Variants of a nanobody designed against FlbT

The starting design was a 116-residue nanobody (VHH) modelled against the flagellar biosynthesis repressor FlbT from Pseudomonadota. Every structure and binding effect described here was computed, not measured. Residues are numbered sequentially along each chain, not by an antibody scheme.

Target sequence: MGMGGGLKITLRAGERIFVNGGVLKVDRKVSIELMNDVIFLLEQHVMKPEETTTPLRQLYFMVQMMLMDPALHMKARTMAKESVANLLASVSDGRILQGLMEVSGLLDTDRPFEALKKVRMLLPLEASSAKTHEPSKEVA

Starting design: QLQLVESGGGLVQAGGSMRLSCAASGSIKADTVGWHRQAPGKQRELVAAIFGGITLYDDSVKGRFTISRDNTKNTVYLQMNSLKVEDTAVYYCARITVLDFFGKYWGQGTQVTVSS

Predicted complex (target, then binder):
């Protein structure tokens, strides 16, 4: 309900934020207010390559690439859609399946910011349903 | 200053093979590293990229080119097999630093010429 307009974000000195294709870095602690709905990514939500240790984390990184690198947008979208299709064929958790169907639709309509947020919400569910799956320790 | 140095380019006959190397002056473990190429009169295009355990290829090179990396040598390789005249281009190594919000660092390029 608290939509994009009026969202306040506090950034520490040296912290960066992605906003609508630009990257800002602050030289001191500041508070900024997003006055309307914008595409943004906080530094803490940036996934590093070494963190892509699970299929959903790999999907997250591909969608992140769509958002962050215009030159890679179309190839990353293709990889992400293929990843979603593979996951839909292999995952049995109903909550993850439903979320992936929503992600598929968001990718089809080229809405990577919303897709990214949805995948982020699925990550905790992958951890809890992976009790009988492959090891999730591909970090490092 | 971060440096990327490409090597391995040159002249090769169609159907031949060539291996490009991209040596980085620092660790590439936490980076996305890729090869791009620019043919005369064309825009620079992605050829292949590697990040974590994942590789990505342009459709025109899939099955013929292989990207790999050696983190102990901070080097990324592009093995190019079954080369075609259409593969003639300047090949650039690019390092994408995720902590710099996908900031790109480019090498100076190496010429690959495929003759018929």
């Amino acid at each position: 309900m608290g939509m994009g307009g009026g969202l306040k974000i506090t950034l520490r000195a040296g912290e960066r934020i992605f906003v609508n294709g630009g990257v800002l870095k602050v030289d001191r602690k500041v508070s900024i207010e997003l006055m309307n709905d914008v595409i943004f990514l906080l530094e803490q939500h940036v996934m590093k390559p070494e963190e892509t240790t699970t299929p959903l984390r790999q999907l997250y990184f591909m969608v992140q690439m769509m958002l962050m690198d215009p030159a890679l947008h179309m190839k990353a979208r293709t990889m992400a859609k293929e990843s979603v299709a593979n996951l839909l064929a292999s995952v049995s958790d109903g909550r993850i399946l439903q979320g992936l169907m929503e992600v598929s639709g968001l990718l089809d309509t080229d809405r990577p910011f919303e897709a990214l947020k949805k995948v982020r919400m699925l990550l905790p569910l992958e951890a809890s349903s992976a009790k009988t799956h492959e090891p999730s320790k591909e970090v490092a | 200053q971060l440096q990327l140095v490409e090597s391995g380019g040159g002249l090769v006959q169609a159907g031949g093979s060539m291996r490009l190397s991209c040596a980085a002056s620092g660790s590439i473990k936490a980076d996305t590293v890729g090869w791009h190429r620019q043919a005369p009169g064309k825009q620079r295009e992605l050829v292949a990229a590697i990040f974590g355990g994942i590789t990505l290829y342009d459709d025109s090179v899939k099955g013929r080119f292989t990207i790999s990396r050696d983190n102990t040598k901070n080097t990324v390789y592009l093995q190019m097999n079954s080369l075609k005249v259409e593969d003639t281009a300047v090949y650039y190594c690019a390092r994408i630093t995720v902590l710099d919000f996908f900031g790109k660092y480019w090498g100076q390029g190496t010429q690959v010429t495929v003759s018929s």

The binder's CDR2 lay along a largely helical surface, with Phe51 against target Pro49, Phe61 and Met65, Ile54 against target Gln58, and Leu56 against target Lys75 and Met79. Binder Asp58 formed a salt bridge with target Lys75, and framework Leu46 touched that lysine and target Leu72.

In CDR3, Val98 rested on target Lys48 and Pro49. Binder Leu99 also touched target Lys48 and made a backbone hydrogen bond to target Arg16, which paired with binder Asp100. Binder Phe101 covered target Arg16, Ile17, Phe18, Val23, Glu43 and Val46, while binder Phe102 met target Gln64 and Met68. Binder Lys104 paired with target Asp69. Each variant was built from the working design, the best one so far, and compared with it.

Phe101→Thr in CDR3 seemed to matter little for predicted binding. The threonine kept none of the ring's contacts and the binder shifted, so that its Phe102 and Lys104 also lost their partners. In exchange, binder Val98 reached target Met68, and binder Leu99 reached target Val23 and Glu43, which may have offset the losses. The edit was not kept.

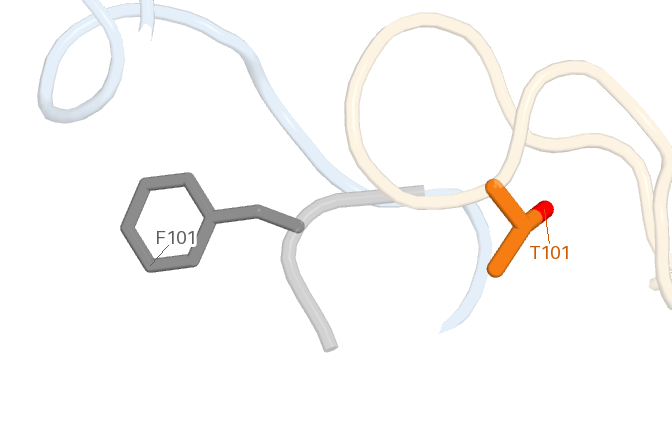
Phe101→Thr, with the old binder laid onto the new pose and no target residue near enough to draw; close-ups show the old side chain in gray, the new in orange and target residues in blue. These views use one predicted model apiece and draw its polar contacts as dashes; a bond that most other predictions lack is treated as absent in the text.

The binder with Ala30→Lys in CDR1 and Phe51→Tyr and Thr55→Ala in CDR2 was predicted to fall far short of the working design. It could not be placed reliably on the target. Binder Ala30 had only grazed target Pro49 and Glu50, as binder Thr55 had target Met79. Tyrosine may have brought a poorly satisfied hydroxyl into the nonpolar patch of target Pro49, Phe61 and Met65, but no single edit could be blamed. All three were dropped.

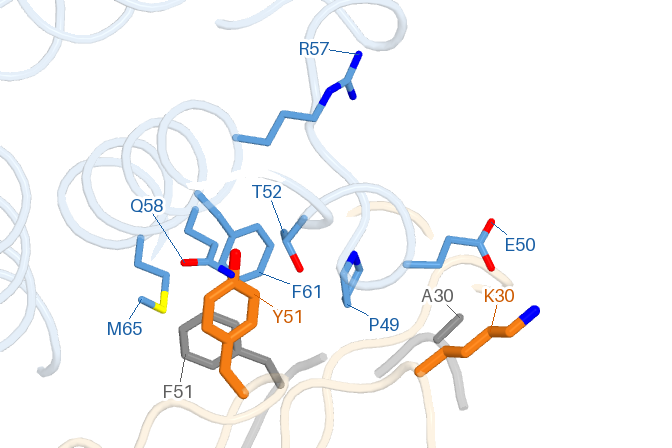
Phe51→Tyr and Ala30→Lys, with target Pro49, Glu50, Phe61, Met65 and their neighbours.

With Asp58→Lys in CDR2, the modelled interface was likely worse than that of the working design. The aspartate had formed a salt bridge with target Lys75, and the variant had no dependable binding position. A positive charge facing that lysine would plausibly be repelled. Asp58 stayed.

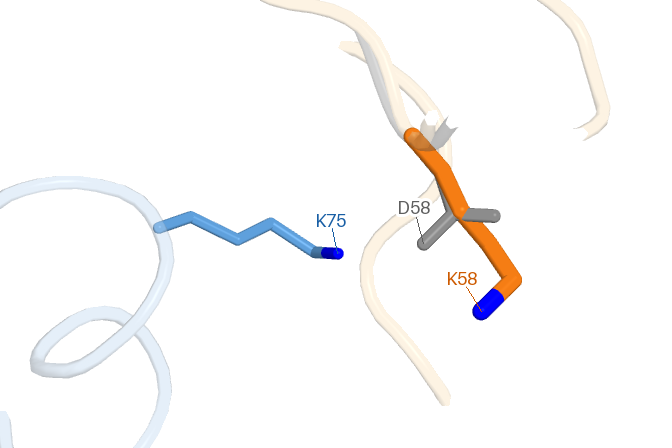
Asp58→Lys beside target Lys75, with the variant laid onto the earlier design's pose.

In the Gly52→Tyr variant, the predicted interaction with the target was weakened. This CDR2 glycine had lightly brushed target Pro49 and Thr52, and with tyrosine the binder's placement became uncertain. There may have been little room for a side chain, or the loop may have needed a backbone shape that glycine adopts most easily. The edit was discarded.

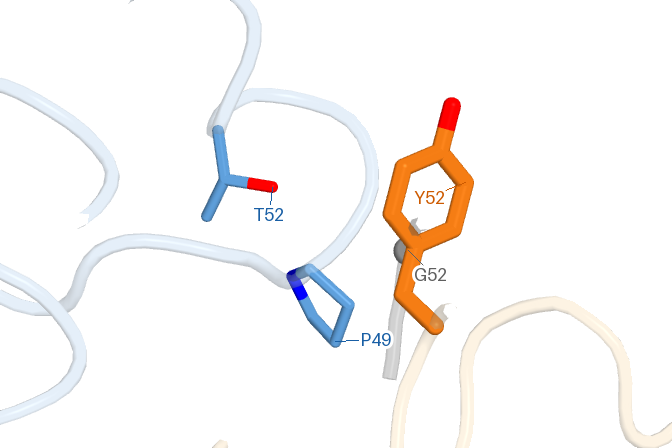
Gly52→Tyr with target Pro49 and Thr52.

Thr97→Glu in CDR3 was computed to stabilize the complex. Neither residue held a consistent contact with the target in this comparison, so direct contacts did not explain the gain. Elsewhere, binder Gly53 gained a backbone hydrogen bond to target Thr52, and binder Ile54 extended onto target Phe61 and Met62. Binder Phe101 let go of target Ile17 and Glu43, and binder Phe102 of target Gln64. Closer seating of CDR2 may have outweighed these losses. Glu97 entered the working design.

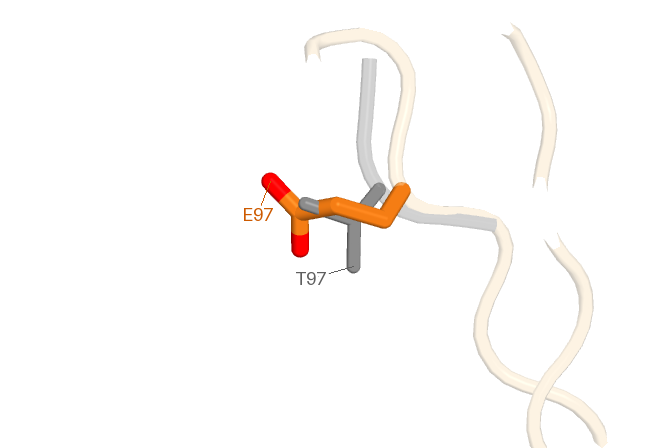
Thr97→Glu, with no target residue close enough to be drawn.

Phe51→Trp, Leu56→Tyr and Asp58→Glu, made together in CDR2, seemed to help predicted binding. Binder Phe51 had by now settled on target Phe61, Met65 and Leu72, and the larger tryptophan kept these and added target Met79. Tyrosine lay against target Lys75 and Met79 as leucine had, while glutamate gave up the salt bridge to that lysine. Broad aromatic faces suit flexible methionine side chains and may have supplied the gain, although the edits were not separated here. All three were carried forward.

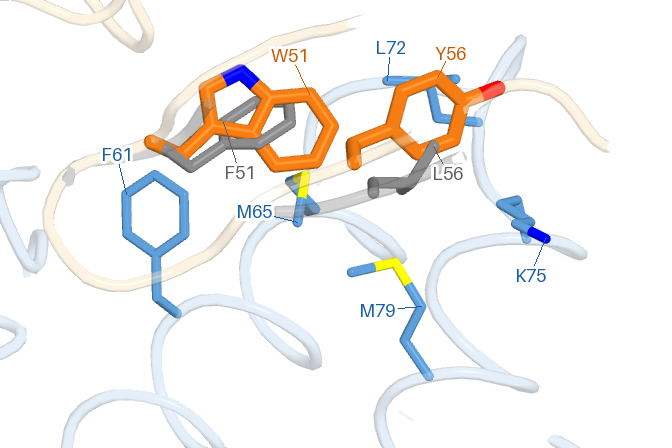
Phe51→Trp and Leu56→Tyr with target Phe61, Met65, Leu72, Lys75 and Met79.

The binder with Ile54→Gly was predicted to underperform the working design by a wide margin. The CDR2 isoleucine had fitted against target Gln58, Phe61 and Met62, and without it no convincing complex emerged. Glycine probably left that stretch of helix uncovered, and a third consecutive glycine may also have loosened the loop. Ile54 was retained.

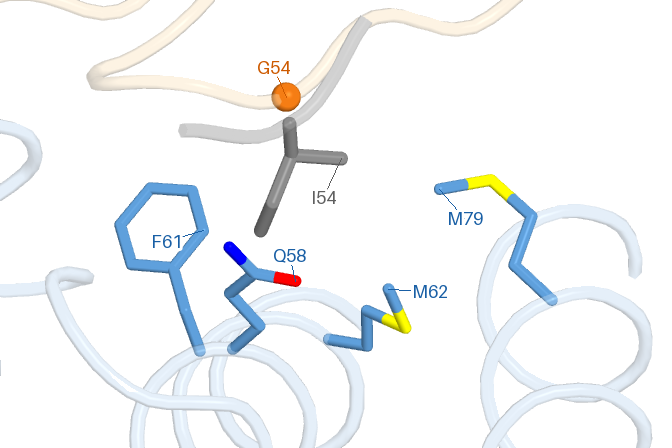
Ile54→Gly with target Gln58, Phe61, Met62 and Met79.

For Ile96→Lys in CDR3, the computed interface was likely better than the working design's. Isoleucine had made no lasting contact, whereas lysine formed a salt bridge with target Asp69. A long side chain with a positive tip apparently let an idle position reach an acidic neighbour. Lys96 was adopted.

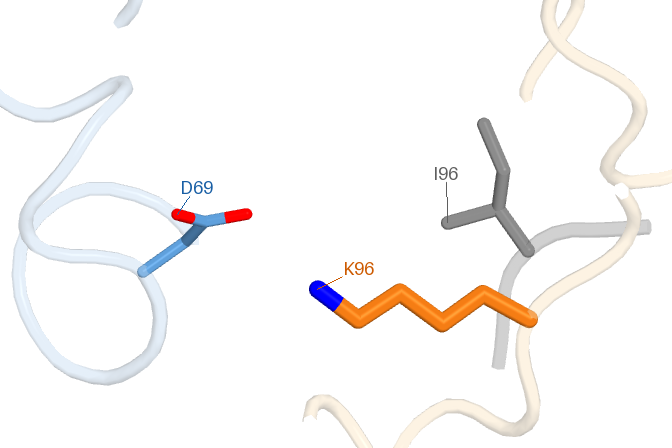
Ile96→Lys with target Asp69.

In the Thr55→His variant, the modelled interaction was essentially preserved. Both side chains only skimmed target Met79, suggesting that this CDR2 position contributed little. A close approach between the negative charges of binder Asp31 and target Glu50 disappeared without evident benefit. The working design kept Thr55.

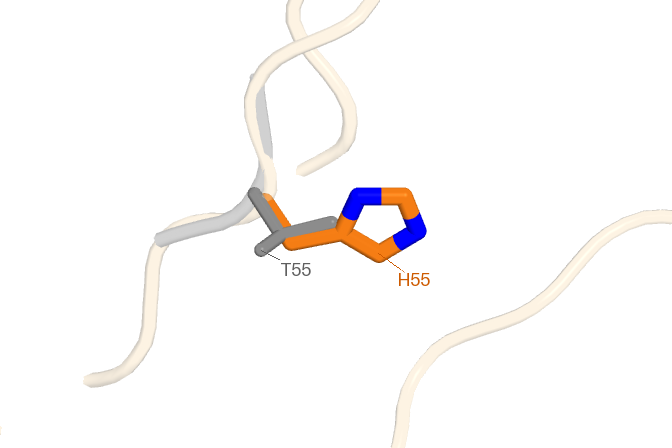
Thr55→His, with no target residue within drawing distance.

Ile54→Val was predicted to destabilize the complex. Valine, one carbon smaller, still touched target Gln58 and Met62 but no longer reached target Phe61. A contact gained between binder Phe101 and target Phe18 did not make up the difference. Alongside the larger loss with glycine, this suggested that the position needed enough nonpolar bulk to reach target Phe61. The edit was dropped.

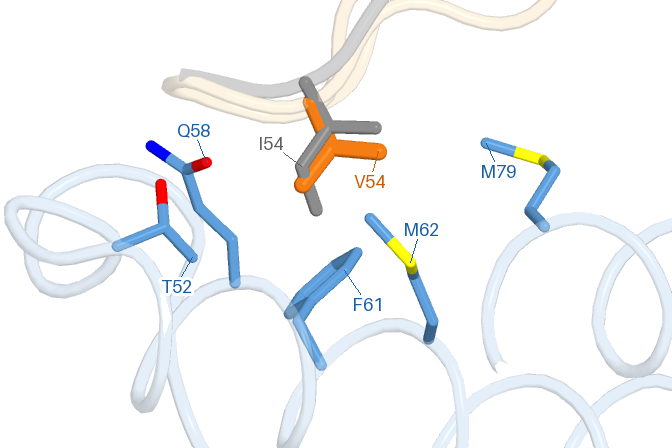
Ile54→Val with target Thr52, Gln58, Phe61, Met62 and Met79.

Lys29→Gln in CDR1, Gly52→Ala in CDR2 and Val98→Ile in CDR3 together seemed to hurt predicted binding severely. Beforehand, binder Lys29 had no regular partner, Gly52 just reached target Pro49 and Thr52, and Val98 leaned on target Pro49. Afterwards the binder had no well-defined position. The earlier tyrosine result made the loss of Gly52 a reasonable suspect, but the other edits could have contributed. None was kept.

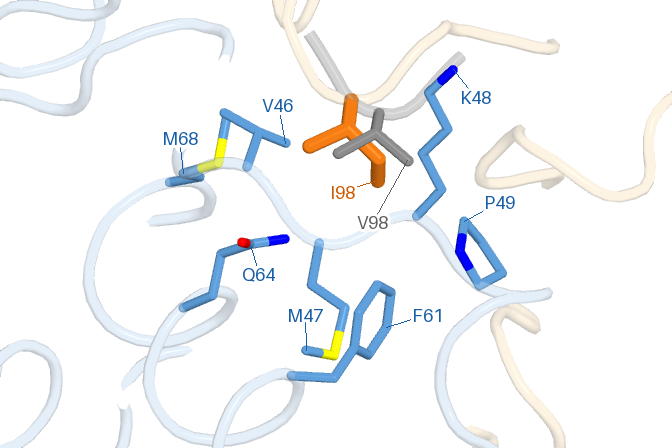
Val98→Ile with target Val46, Pro49, Phe61, Met68 and nearby residues.

The binder with Phe101→Thr, now made in the updated background, was predicted to outbind the working design. By this stage the phenylalanine had no stable hold on the target, and the smaller threonine settled against Val23 on a target strand. Binder Lys29 gained contact with target Glu50, binder Thr32 met target Phe61, and binder Tyr56 formed a hydrogen bond to target Lys75. Binder Asp31 also ceased to crowd the like charge of target Glu50.

The same edit had been neutral in the starting design, where it removed a well-engaged ring. Here there was little to lose, and shedding the bulk may have let the other loops sit closer. Thr101 was carried forward.

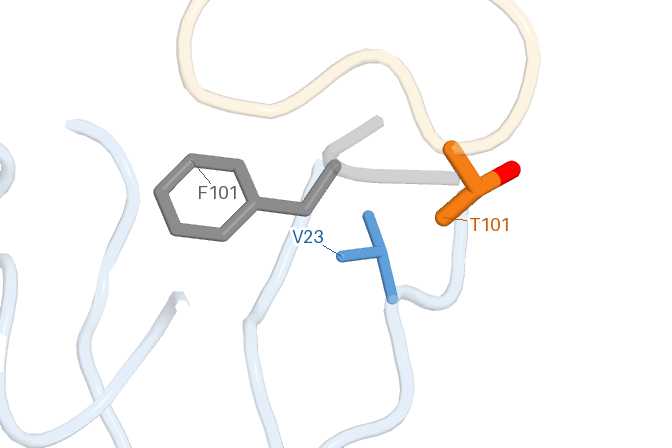
Phe101→Thr with target Val23, the old binder laid onto the new pose.

With Ile54→Met in CDR2 and Val98→Ile and Asp100→Ser in CDR3, the predicted interface was likely worse than that of the working design. Methionine kept the partners of Ile54, and neither residue at binder position 100 engaged the target steadily. Binder Val98 had nestled among target Val46, Pro49, Phe61 and Met68, but isoleucine held only Pro49 and Phe61.

A salt bridge that binder Glu97 had by then formed with target Arg16 was lost, as were the binder's new Lys29 contact and Tyr56 hydrogen bond, although framework Leu46 touched target Lys75 again. Extra bulk at position 98 may have wedged the surfaces apart, but that edit was never tested alone. The set was discarded.

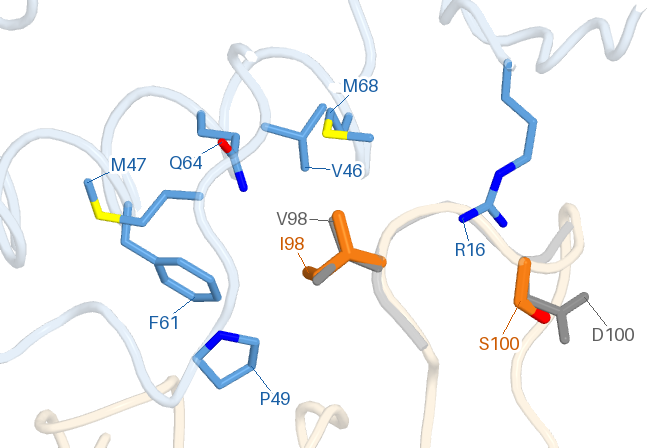
Val98→Ile and Asp100→Ser with target residues including Arg16, Val46, Pro49, Phe61 and Met68.

In the Leu99→Asp variant, the computed interaction was greatly weakened. This CDR3 leucine had filled a site lined by target Arg16, Val23, Glu43, Val46 and Met68. Aspartate lost that packing and put a negative charge near target Glu43, so poor filling and repulsion probably acted together. Binder Asp31 again approached target Glu50, and the binder's Lys29 and Thr32 contacts and Tyr56 hydrogen bond disappeared. Leu99 stayed.

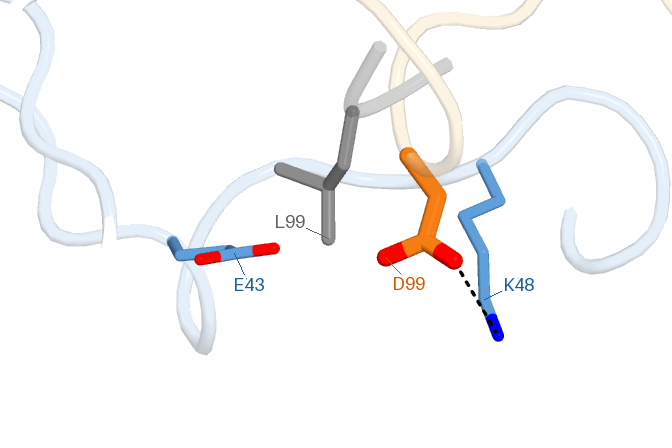
Leu99→Asp with target Glu43 and Lys48, the old binder laid onto the new pose.

Glu58→Asp, which restored the starting CDR2 residue, left the predicted stability of the complex about unchanged. Glutamate had no persistent partner, and aspartate only brushed target Lys75 without remaking the salt bridge. Binder Lys29 lost contact with target Glu50 at little apparent cost. Either acid seemed acceptable at a position where lysine had fared worse, and Glu58 remained.

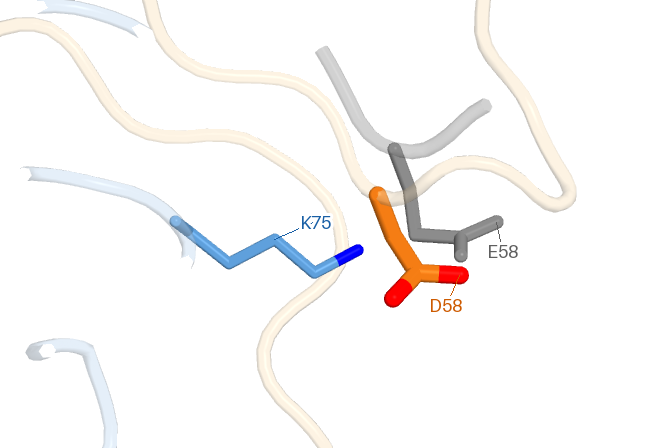
Glu58→Asp with target Lys75.

Gly52→Leu seemed to do serious harm to predicted binding. Glycine had passed close to target Pro49 and Thr52, and the leucine variant could not be positioned with any certainty. Tyrosine, alanine (among other edits) and leucine had all given poorer designs, with no trend by size, which suggested that this part of CDR2 tolerated a side chain poorly. Gly52 was retained.

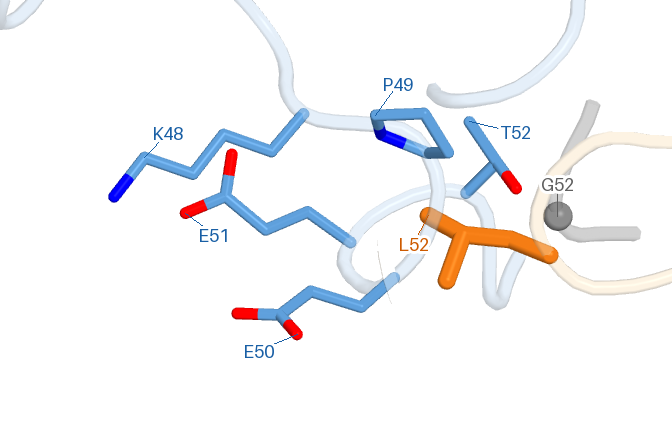
Gly52→Leu with target Lys48 through Thr52, the variant laid onto the earlier design's pose.

The binder with Gly53→Leu roughly matched the working design in predicted binding. Both residues made the backbone hydrogen bond to target Thr52, and leucine added no packing. Unlike its CDR2 neighbour, this position apparently had room for a side chain but gained nothing from it. The edit was not adopted.

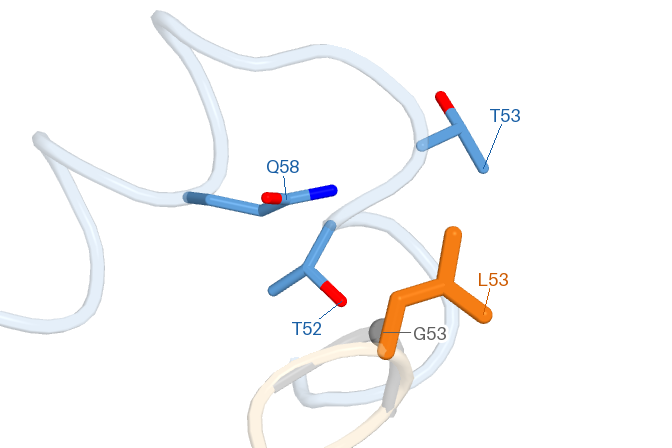
Gly53→Leu with target Thr52, Thr53 and Gln58.

The best design overall carried Phe51→Trp, Leu56→Tyr, Asp58→Glu, Ile96→Lys, Thr97→Glu and Phe101→Thr. It was predicted to bind far better than the start, and its interface was modelled with confidence.

Final design: QLQLVESGGGLVQAGGSMRLSCAASGSIKADTVGWHRQAPGKQRELVAAIWGGITYYEDSVKGRFTISRDNTKNTVYLQMNSLKVEDTAVYYCARKEVLDTFGKYWGQGTQVTVSS

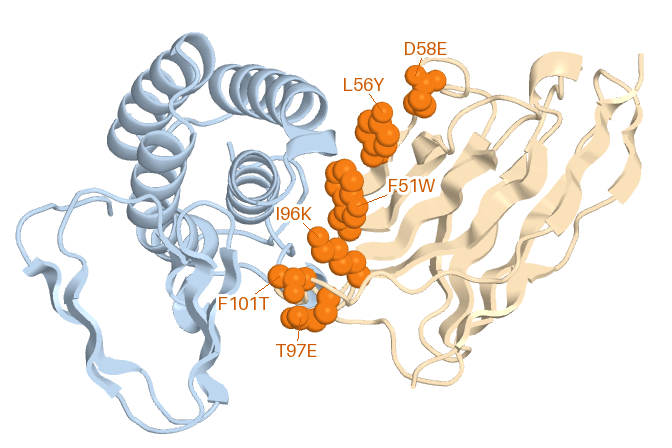
The whole final complex, with the target in pale blue, the binder in pale orange and the side chains that differ from the start as orange spheres.

Against FlbT, the predictions favored a binder that covered the nonpolar helical surface with CDR2. That meant Trp51 over target Phe61, Met65, Leu72 and Met79 and Tyr56 against target Lys75 and Met79, aromatics that were assessed only as part of a group. It also meant Ile54 reaching target Gln58, Phe61 and Met62, glycine at position 52, and the backbone at position 53 bonded to target Thr52.

In CDR3 they favored compact aliphatic side chains, with Val98 among target Val46, Pro49, Phe61 and Met68, and Leu99 against target Val23, Val46 and Met68. A small threonine at position 101 was preferred once the ring there had lost its contacts. Complementary charges were favored too, with binder Glu97 near target Arg16 and binder Lys96 near target Asp69, though only the former salt bridge appeared in the final model.

The predictions disfavored a side chain at binder position 52, a smaller residue at 54, a positive charge at 58 facing target Lys75, and an acid at 99 beside target Glu43. Isoleucine at 98 appeared only in poorer combinations, while positions 53 and 55 tolerated the larger residues tried.